# Recognition of mL53 by an antibody Fv

The target is large ribosomal subunit protein mL53 from Dictyostelium: MREKLNLLAKLKSVVYKFDPLNPNTRSIRSFIPLTTCKRSRQLAPECSISFDLGPQNTSPVIDIKFVNGTEKSIKTDTLELMSIVESIELLKKSIRIEEIEKMKTTETTLQDILQPVNKKKDTGAKANR

The starting Fv, with its heavy (H:) and light (L:) chains each numbered sequentially: VH: EVQLVESGGGLVQPGGSLRLSCAASEFSIANSELSWVRQAPGKGLEWVSVIDDDGNTHYADSVKGRFTISRDNSKNTLYLQMNSLRAEDTGVYYCARLFMRTLLYWGQGTLVTVSS VL: DIQMTQSPSSLSASVGDRVTITCQASQDIDLNLNWYQQKPGKAPKLLIFDADLMLTGVPSRFSASGSGTDFTFTISSLQPEDIATYYCHQSYSDPQTFGQGTRLEIK

Predicted complex (target, then binder):
């Protein structure tokens, strides 16, 4: 039984901060559906997702709180979609390595990180017309 | 702050025509999904029409064939051409900009009254 | 077209009460259900989209849930400023459609 990547795994909260009218939001807009689709929410029902939208957010940012309390802010205006994904998954790996350093246990394989969620990139109005 | 300002409402007789305008500021309508929503006095919201960022248009059945949504990118303005108006078209018409297919930014509306 | 049936059409409750509004779609719309608040003489305001995604600045007493055909909007402890008409709205397919609204009043 193969498990697809769940970006909300190990996350306590995600806050998307951006100005919807700013053209520098292409990457954050492409990333959002990977976390807000029905499958992702069902697999991580304890993870809260919220949106801070407005002109005060001149740089698009993803604020992430991990289940261990670690917090990360990812500026997305210069990142490609896969760089955002890689940043989050590397932080999960780093947190797991910290926990494992007390026990010296093996890390998650790179293969799991490189298999994106199938057919769930649709963000928009054209999907159901 | 985003502003959508509707204009062109007024009193018109049944069978008449009216063109509503929605002037946008602080964003370009060329890359936007925009919609008209109306509300009859004391009644609920009714979705009227949408134009997407590719220029594709869709209409509610109640207005199809009578109303035409369009935009003029050089004037940064959305339009609703309303022909063959009926009494049931009376209401406040809102212009809205969509985010993830939801109506995030709204104008304050313009009143259309269709009456003899 | 997708019909949205919203219940109740009007509701009177006391400050501090838990208020529940439901919305039923005539077909499966997945998570594509949104909630708006409209105060008299004002344009509607988006509160919650895609079933349960919250805008920051919306008070934490507001929540929503559901998927498929059955959706719920809840105010956990009603406040005087929550007097408004509330609408559900499906954004799954065009033509997009609204519920008929729920007028909420304080006793």
């Amino acid at each position: 039984m193969r498990e697809k990547l769940n970006l909300l795994a190990k996350l306590k909260s995600v806050v998307y901060k951006f100005d919807p009218l700013n053209p520098n939001t292409r990457s954050i807009r492409s990333f959002i559906p990977l976390t807000t689709c029905k499958r992702s929410r069902q697999l991580a029902p304890e993870c809260s997702i919220s949106f801070d939208l407005g002109p005060q957010n001149t740089s698009p940012v993803i604020d992430i709180k991990f289940v261990n309390g670690t917090e990360k802010s990812i500026k997305t205006d210069t990142l490609e979609l896969m760089s955002i994904v890689e940043s989050i998954e590397l932080l999960k790996k780093s947190i797991r390595i910290e926990e494992i350093e007390k026990m010296k246990t093996t890390e998650t394989t790179l293969q799991d990180i490189l298999q994106p969620v199938n057919k769930k990139k649709d963000t928009g109005a054209k999907a159901n017309r | 702050e985003v502003q959508l300002v509707e204009s062109g409402g007024g009193l018109v007789q049944p069978g008449g025509s009216l063109r509503l305008s929605c002037a946008a500021s602080e964003f370009s309508i060329a890359n936007s999904e925009l919609s008209w929503v109306r509300q009859a006095p004391g009644k609920g919201l009714e979705w009227v029409s949408v134009i997407d960022d590719d220029g594709n248009t869709h209409y509610a059945d109640s207005v199809k064939g009578r109303f035409t949504i369009s935009r003029d990118n050089s004037k940064n303005t959305l339009y609703l051409q309303m022909n063959s108006l009926r009494a049931e078209d009376t209401g406040v018409y809102y212009c809205a900009r969509l985010f993830m297919r939801t109506l995030l930014y709204w104008g304050q509306g313009t009143l259309v009254t269709v009456s003899s | 077209d997708i019909q949205m049936t919203q219940s109740p059409s009007s509701l009177s409750a006391s400050v501090g009460d838990r208020v529940t509004i439901t919305c039923q779609a005539s077909q499966d719309i997945d998570l594509n259900l949104n909630w708006y608040q409209q105060k008299p003489g004002k344009a509607p305001k988006l509160l919650i989209f895609d079933a349960d995604l919250m805008l920051t600045g919306v008070p934490s007493r507001f929540s929503a849930s559901g998927s498929g055909t059955d959706f719920t909007f809840t105010i956990s402890s009603l406040q005087p400023e929550d007097i408004a008409t509330y609408y559900c709205h499906q954004s799954y397919s065009d033509p997009q459609t609204f519920g008929q609204g729920t007028r909420l009043e304080i006793k």

Every structure and outcome here is a computed prediction, and none is a laboratory measurement.

## L:L53K/L:T56V

Against the starting design, which is the first reference, L:L53K/L:T56V is predicted to hurt binding badly. In the reference, L:L53 of CDR-L2 lies against target T36, R41, I49 and F51 (residues without a prefix are always the target's). L:T56 hydrogen-bonds to F51, backbone to backbone, and touches F51 and D52.

The mutant has no reliable modelled pose. Lysine would bring a positive charge to a partly nonpolar patch beside R41, and valine removes a hydroxyl, so either replacement could be responsible.

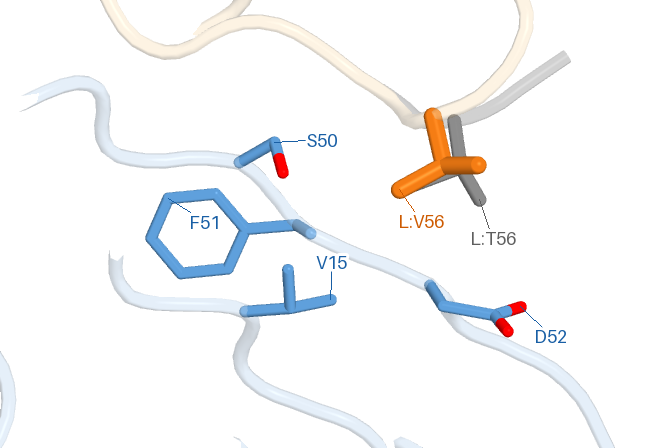
L:T56V with target S50, F51 and D52, showing the old side chain in gray, the new one in orange and the target in blue. Each close-up shows one of several predicted models, with close polar atoms joined by dashes; a bond that most other predictions lack is treated as absent in the text.

## L:Y92S/L:S93Q

L:Y92S/L:S93Q registers as probably neutral for predicted affinity. Neither CDR-L3 position makes a steady contact before or after, which may explain why even the loss of an aromatic ring passes unnoticed. The reference stays.

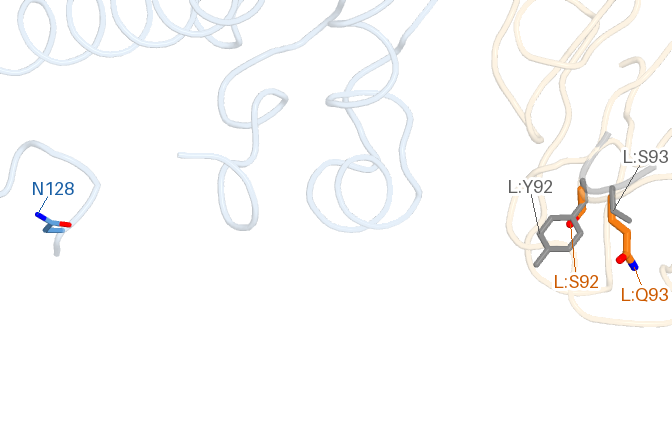
L:Y92S/L:S93Q with target N128.

## H:E26Y/H:F99N/H:R101S/L:L53V

The H:E26Y/H:F99N/H:R101S/L:L53V mutant is a far weaker predicted binder than the reference. H:E26 only grazes L21 and H:R101 has no stable partner, but H:F99 of CDR-H3 nestles among target F18, P20, F51 and L53. A small, polar asparagine is a poor match for that hydrophobic cluster, and valine shortens the side chain at L:53. Both are plausible causes, though the mutant gives no dependable pose in which to check.

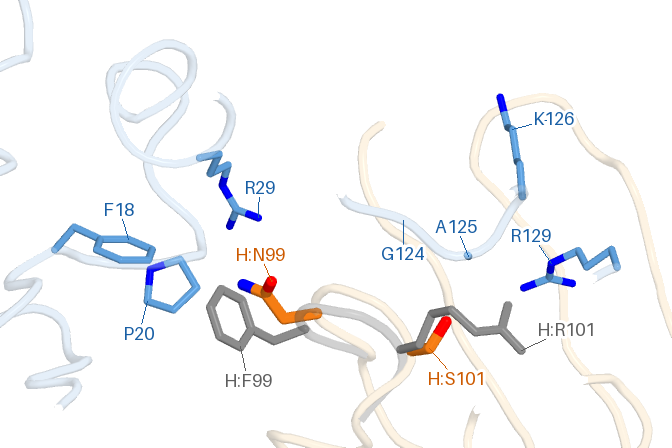
H:F99N/H:R101S laid onto the reference pose, with target residues including F18, P20 and R29.

## H:Y105G/L:M54Q

With H:Y105G/L:M54Q, the modelled interaction is undermined, and the pose becomes uncertain. H:Y105 rests on L21 in the reference, while L:M54 bonds to F51 through its backbone, something glutamine could also do. Suspicion therefore leans toward the glycine, which removes a packing surface and loosens the end of CDR-H3.

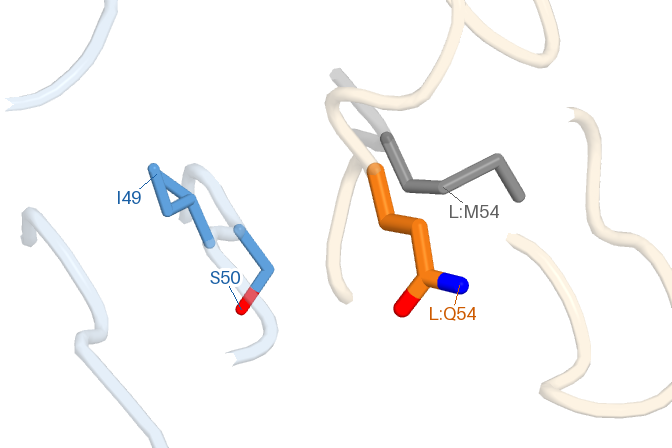
L:M54Q with target I49 and S50.

## H:E26F/H:R97E/L:L31S/L:L53I

The H:E26F/H:R97E/L:L31S/L:L53I change seems to hurt greatly, leaving no trustworthy predicted pose. It reverses the charge of H:R97, which lies against L21, and shrinks L:L31 of CDR-L1, which lies against K38 and R41. It also puts a ring at the marginal H:26 and reshapes L:53 while keeping it hydrophobic. The loss cannot be assigned to any one of the four.

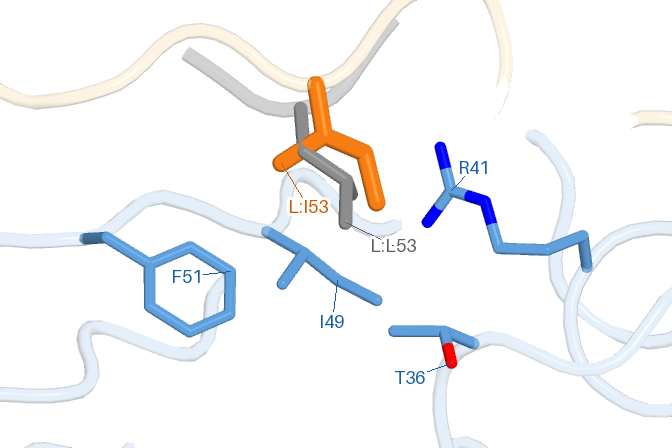
L:L53I with target T36, R41, I49 and F51.

## L:L31E/L:Y92H

For L:L31E/L:Y92H, the prediction flags a large loss of affinity, and no convincing pose emerges. Glutamate might look like a natural partner for K38 and R41, but lysine and arginine also have long hydrocarbon stems, which a leucine can cover. Since L:Y92 has no steady contact and has already tolerated serine, losing that nonpolar cover is the likelier cause.

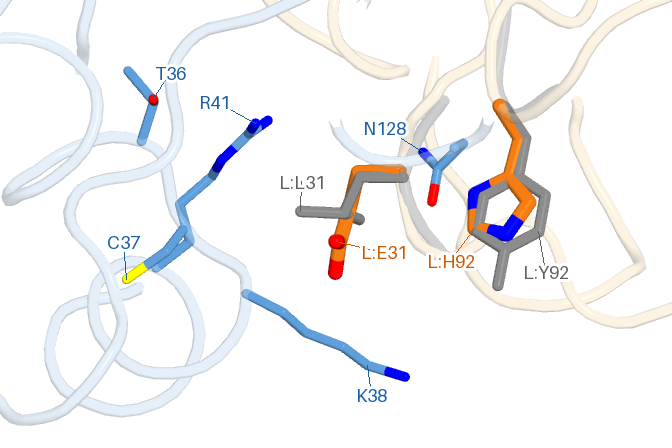
L:L31E/L:Y92H laid onto the reference pose, with target K38, R41 and N128.

## H:V50F/L:L31Y

The H:V50F/L:L31Y mutant is expected to bind more weakly than the reference. L:Y31 meets K38 and R41 just as leucine does, and H:50 in CDR-H2 stays out of steady contact, so the contacts do not explain the decline. Extra bulk at either position may fit less well.

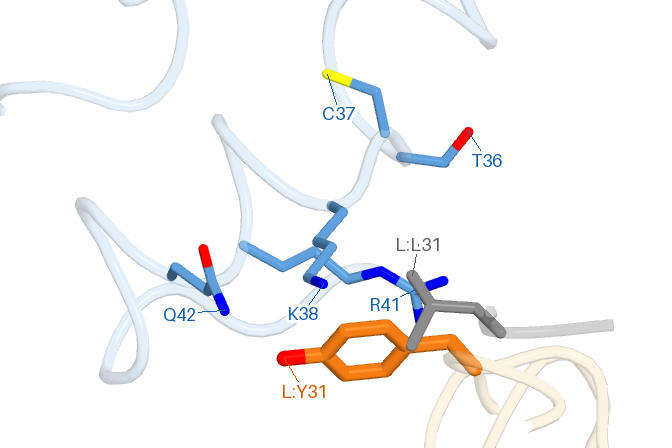
L:L31Y with target K38, R41 and Q42.

## H:E33W/H:H58D

Under H:E33W/H:H58D, the predicted strength of the interaction is essentially undisturbed. These CDR-H1 and CDR-H2 positions have no steady partner in either design. Elsewhere H:L104 reaches P20 and L:D30 forms a salt bridge with K38, without a net benefit. The starting design remains the reference.

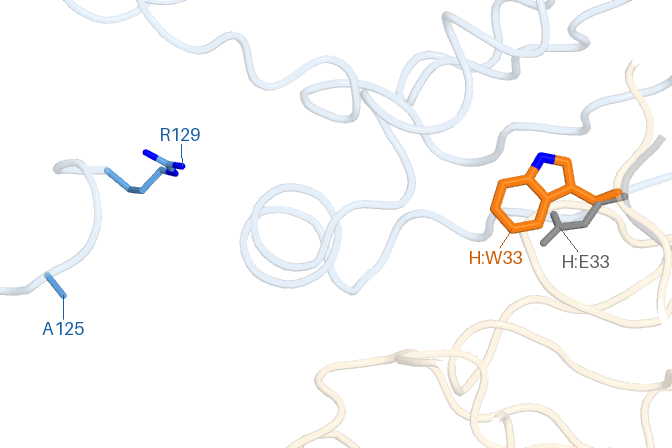
H:E33W with target A125 and R129.

## H:F27D/L:M54Y

The H:F27D/L:M54Y change is predicted to help, and this mutant becomes the reference. In CDR-H1, H:D27 keeps the contact that phenylalanine makes with L21, although it sits near the like charge of D19. L:Y54 preserves the backbone bond to F51.

Neither local picture explains a gain. Elsewhere, H:L104 now touches target L53 and L:D30 pairs with K38. These may contribute, but the same salt bridge appears in the previous mutant without an improvement.

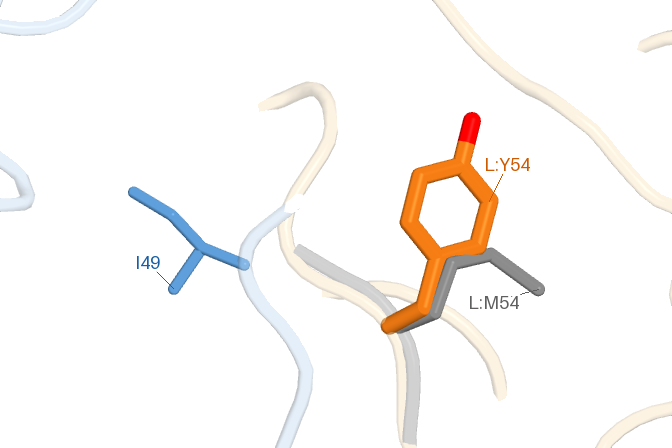
L:M54Y with target I49.

## H:D27N/L:D50Y/L:L53D/L:L55G

H:D27N/L:D50Y/L:L53D/L:L55G signals a steep fall in predicted affinity, with no credible pose. Asparagine removes the charge near D19, but the other replacements all alter contacts in CDR-L2. L:D50 holds R41 through a salt bridge and a backbone hydrogen bond, and tyrosine cannot supply the charge. Aspartate at L:53 puts a carboxylate beside I49 and F51, while glycine at L:55 deletes a side chain that touches target L53. The damage may well be cumulative.

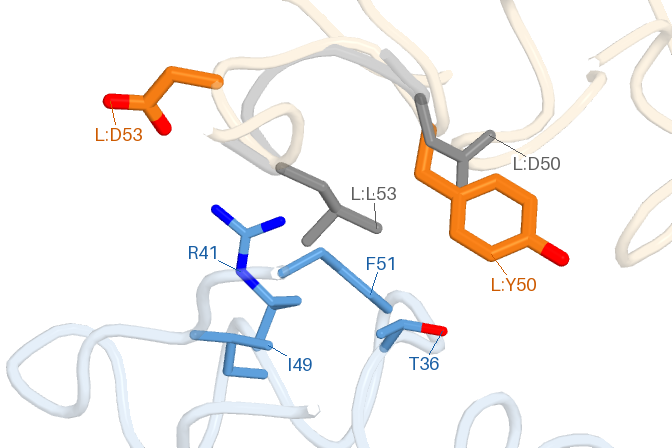
L:L53D/L:D50Y with target T36, R41, I49 and F51.

## L:L53I/L:Y54F

The L:L53I/L:Y54F mutant is about equal to the reference in predicted binding and is not kept. Isoleucine covers the same T36, R41, I49 and F51, and phenylalanine retains the backbone bond to F51. The salt bridge from L:D50 to R41 disappears at no evident net cost. This tolerance suggests that the earlier loss involving L:L53I owed more to the accompanying replacements.

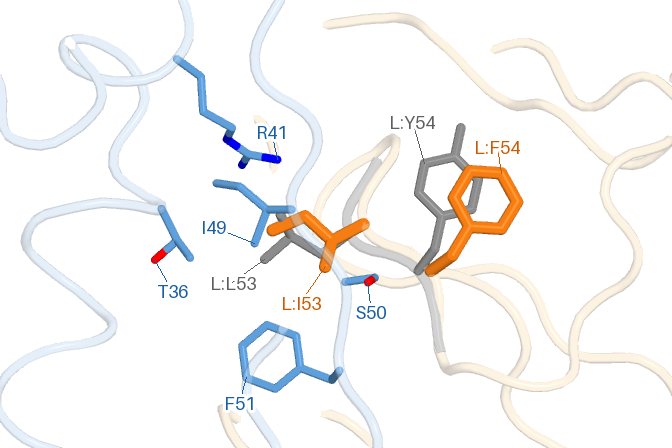
L:L53I/L:Y54F with target T36, R41, I49, S50 and F51.

## L:A51V/L:D52N/L:L53I/L:Y54F

With L:A51V/L:D52N/L:L53I/L:Y54F, the modelled interaction is reinforced, and all four replacements enter the reference. L:I53 and L:F54 keep their predecessors' contacts, L:V51 has no steady partner, just as alanine has none, and L:N52 trades a salt bridge to R41 for a hydrogen bond. The pose shifts, L:D50 loses its own salt bridge to R41, and L:T56 no longer packs against F51.

Comparison with the previous mutant points to L:A51V, L:D52N or both, at least in this setting. They may help the loop settle against the target, and R41 evidently does not need two acidic partners.

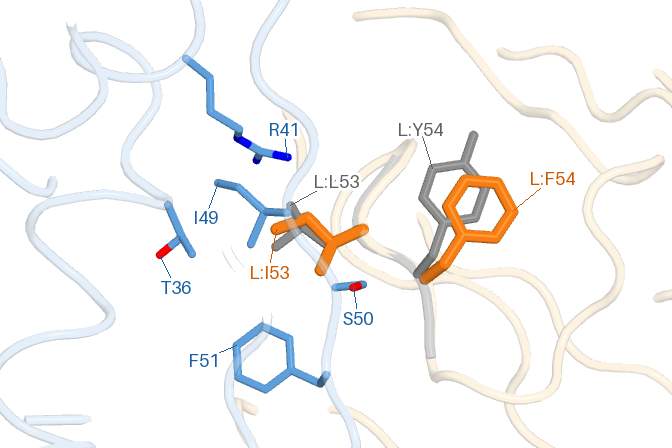
L:L53I/L:Y54F with target T36, R41, I49, S50 and F51, the old binder laid onto the new pose.

## L:I53L/L:F54G/L:T56S/L:Y92L

The L:I53L/L:F54G/L:T56S/L:Y92L change seems to do little to predicted binding, so the reference stands. Leucine at L:53 meets the same target residues, L:S56 keeps the bond to F51 and the contact with D52, and L:92 gives up only a glancing touch on A125. L:G54 retains the backbone bond to F51 and adds one to I49. That a whole ring can go suggests that L:54 binds chiefly through its main chain.

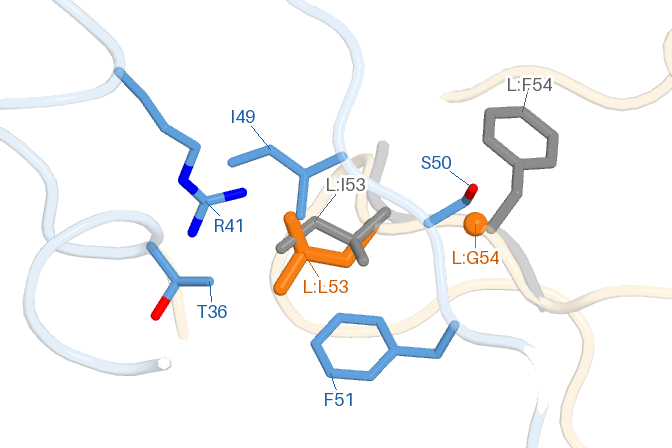
L:I53L/L:F54G with target T36, R41, I49, S50 and F51.

## H:F99M/L:F54W

The H:F99M/L:F54W mutant is a much weaker predicted binder than the reference. H:M99 still reaches target F18, P20, F51 and L53, and L:W54 still bonds to F51. The pose shifts, and H:L104 gains a contact with P20.

The contacts alone do not account for so large a loss. Flexible methionine may fill the cluster less well than a flat ring, which would agree with the loss involving H:F99N, though the bulk of tryptophan cannot be excluded.

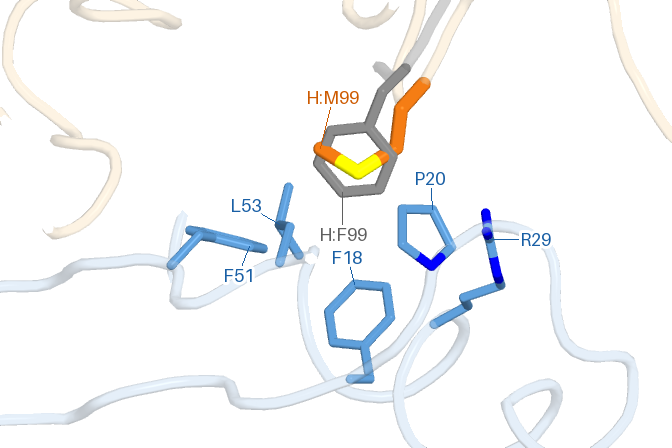
H:F99M with target F18, P20, R29, F51 and L53.

## H:L103P/L:N32H

H:L103P/L:N32H points to a gain in predicted affinity and becomes the reference. Neither position, in CDR-H3 and CDR-L1 respectively, steadily touches the target before or after, yet the pose shifts. H:M100 moves from F51 to P33, L:L31 regains R41, and the salt bridge from L:D50 to R41 returns. Meanwhile H:L104 leaves target L53, and L:D30 loses its salt bridge to K38.

The effect is presumably indirect. Proline may restrict the shape of CDR-H3, and histidine may adjust its neighbors, but their contributions cannot be separated.

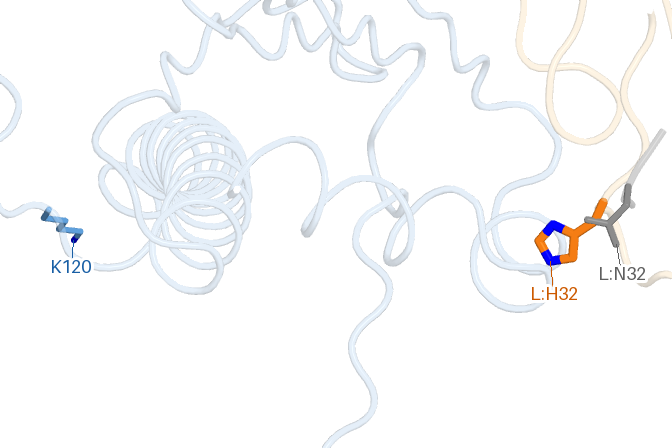
L:N32H with target K120.

## The final design

This last reference is the best design overall, with a confidently modelled interface and far better predicted binding than the start. It carries H:F27D/H:L103P/L:N32H/L:A51V/L:D52N/L:L53I/L:M54F.

Its sequence is: VH: EVQLVESGGGLVQPGGSLRLSCAASEDSIANSELSWVRQAPGKGLEWVSVIDDDGNTHYADSVKGRFTISRDNSKNTLYLQMNSLRAEDTGVYYCARLFMRTPLYWGQGTLVTVSS VL: DIQMTQSPSSLSASVGDRVTITCQASQDIDLHLNWYQQKPGKAPKLLIFDVNIFLTGVPSRFSASGSGTDFTFTISSLQPEDIATYYCHQSYSDPQTFGQGTRLEIK

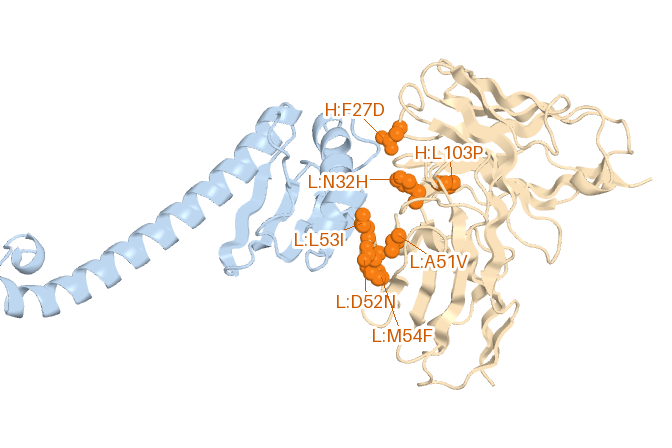
The final complex, with the target in pale blue, the binder in pale orange and side chains that differ from the start as orange spheres.

## What mL53 wants from a binder

The predictions favor hydrophobic packing on both sides of target F51. H:99 does best as phenylalanine, against F18, P20, F51 and L53. L:53 suits leucine or isoleucine, against T36, R41, I49 and F51. Around these, H:M100 covers I32 and P33, H:D27, H:R97 and H:Y105 gather at L21, and L:F49 and L:L55 rest on F51.

They also favor backbone hydrogen bonds from L:54 and L:56 to the strand bearing F51. L:54 accepts side chains from glycine to tyrosine, and L:56 accepts threonine or serine. At the basic K38 and R41, the preferred arrangement is mixed: leucine at L:31 for packing, aspartate at L:50, and neutral asparagine at L:52 alongside L:V51. The pair H:P103 and L:H32 is favored despite lacking steady contacts.

The choices to avoid, all seen only in combination with other replacements, are charge or a smaller side chain at L:53, asparagine or methionine at H:99, and serine, glutamate or tyrosine at L:31. Removing the side chains of H:Y105 or L:L55, reversing the charge of H:R97, and introducing L:D50Y or L:F54W also accompany weaker predicted binding.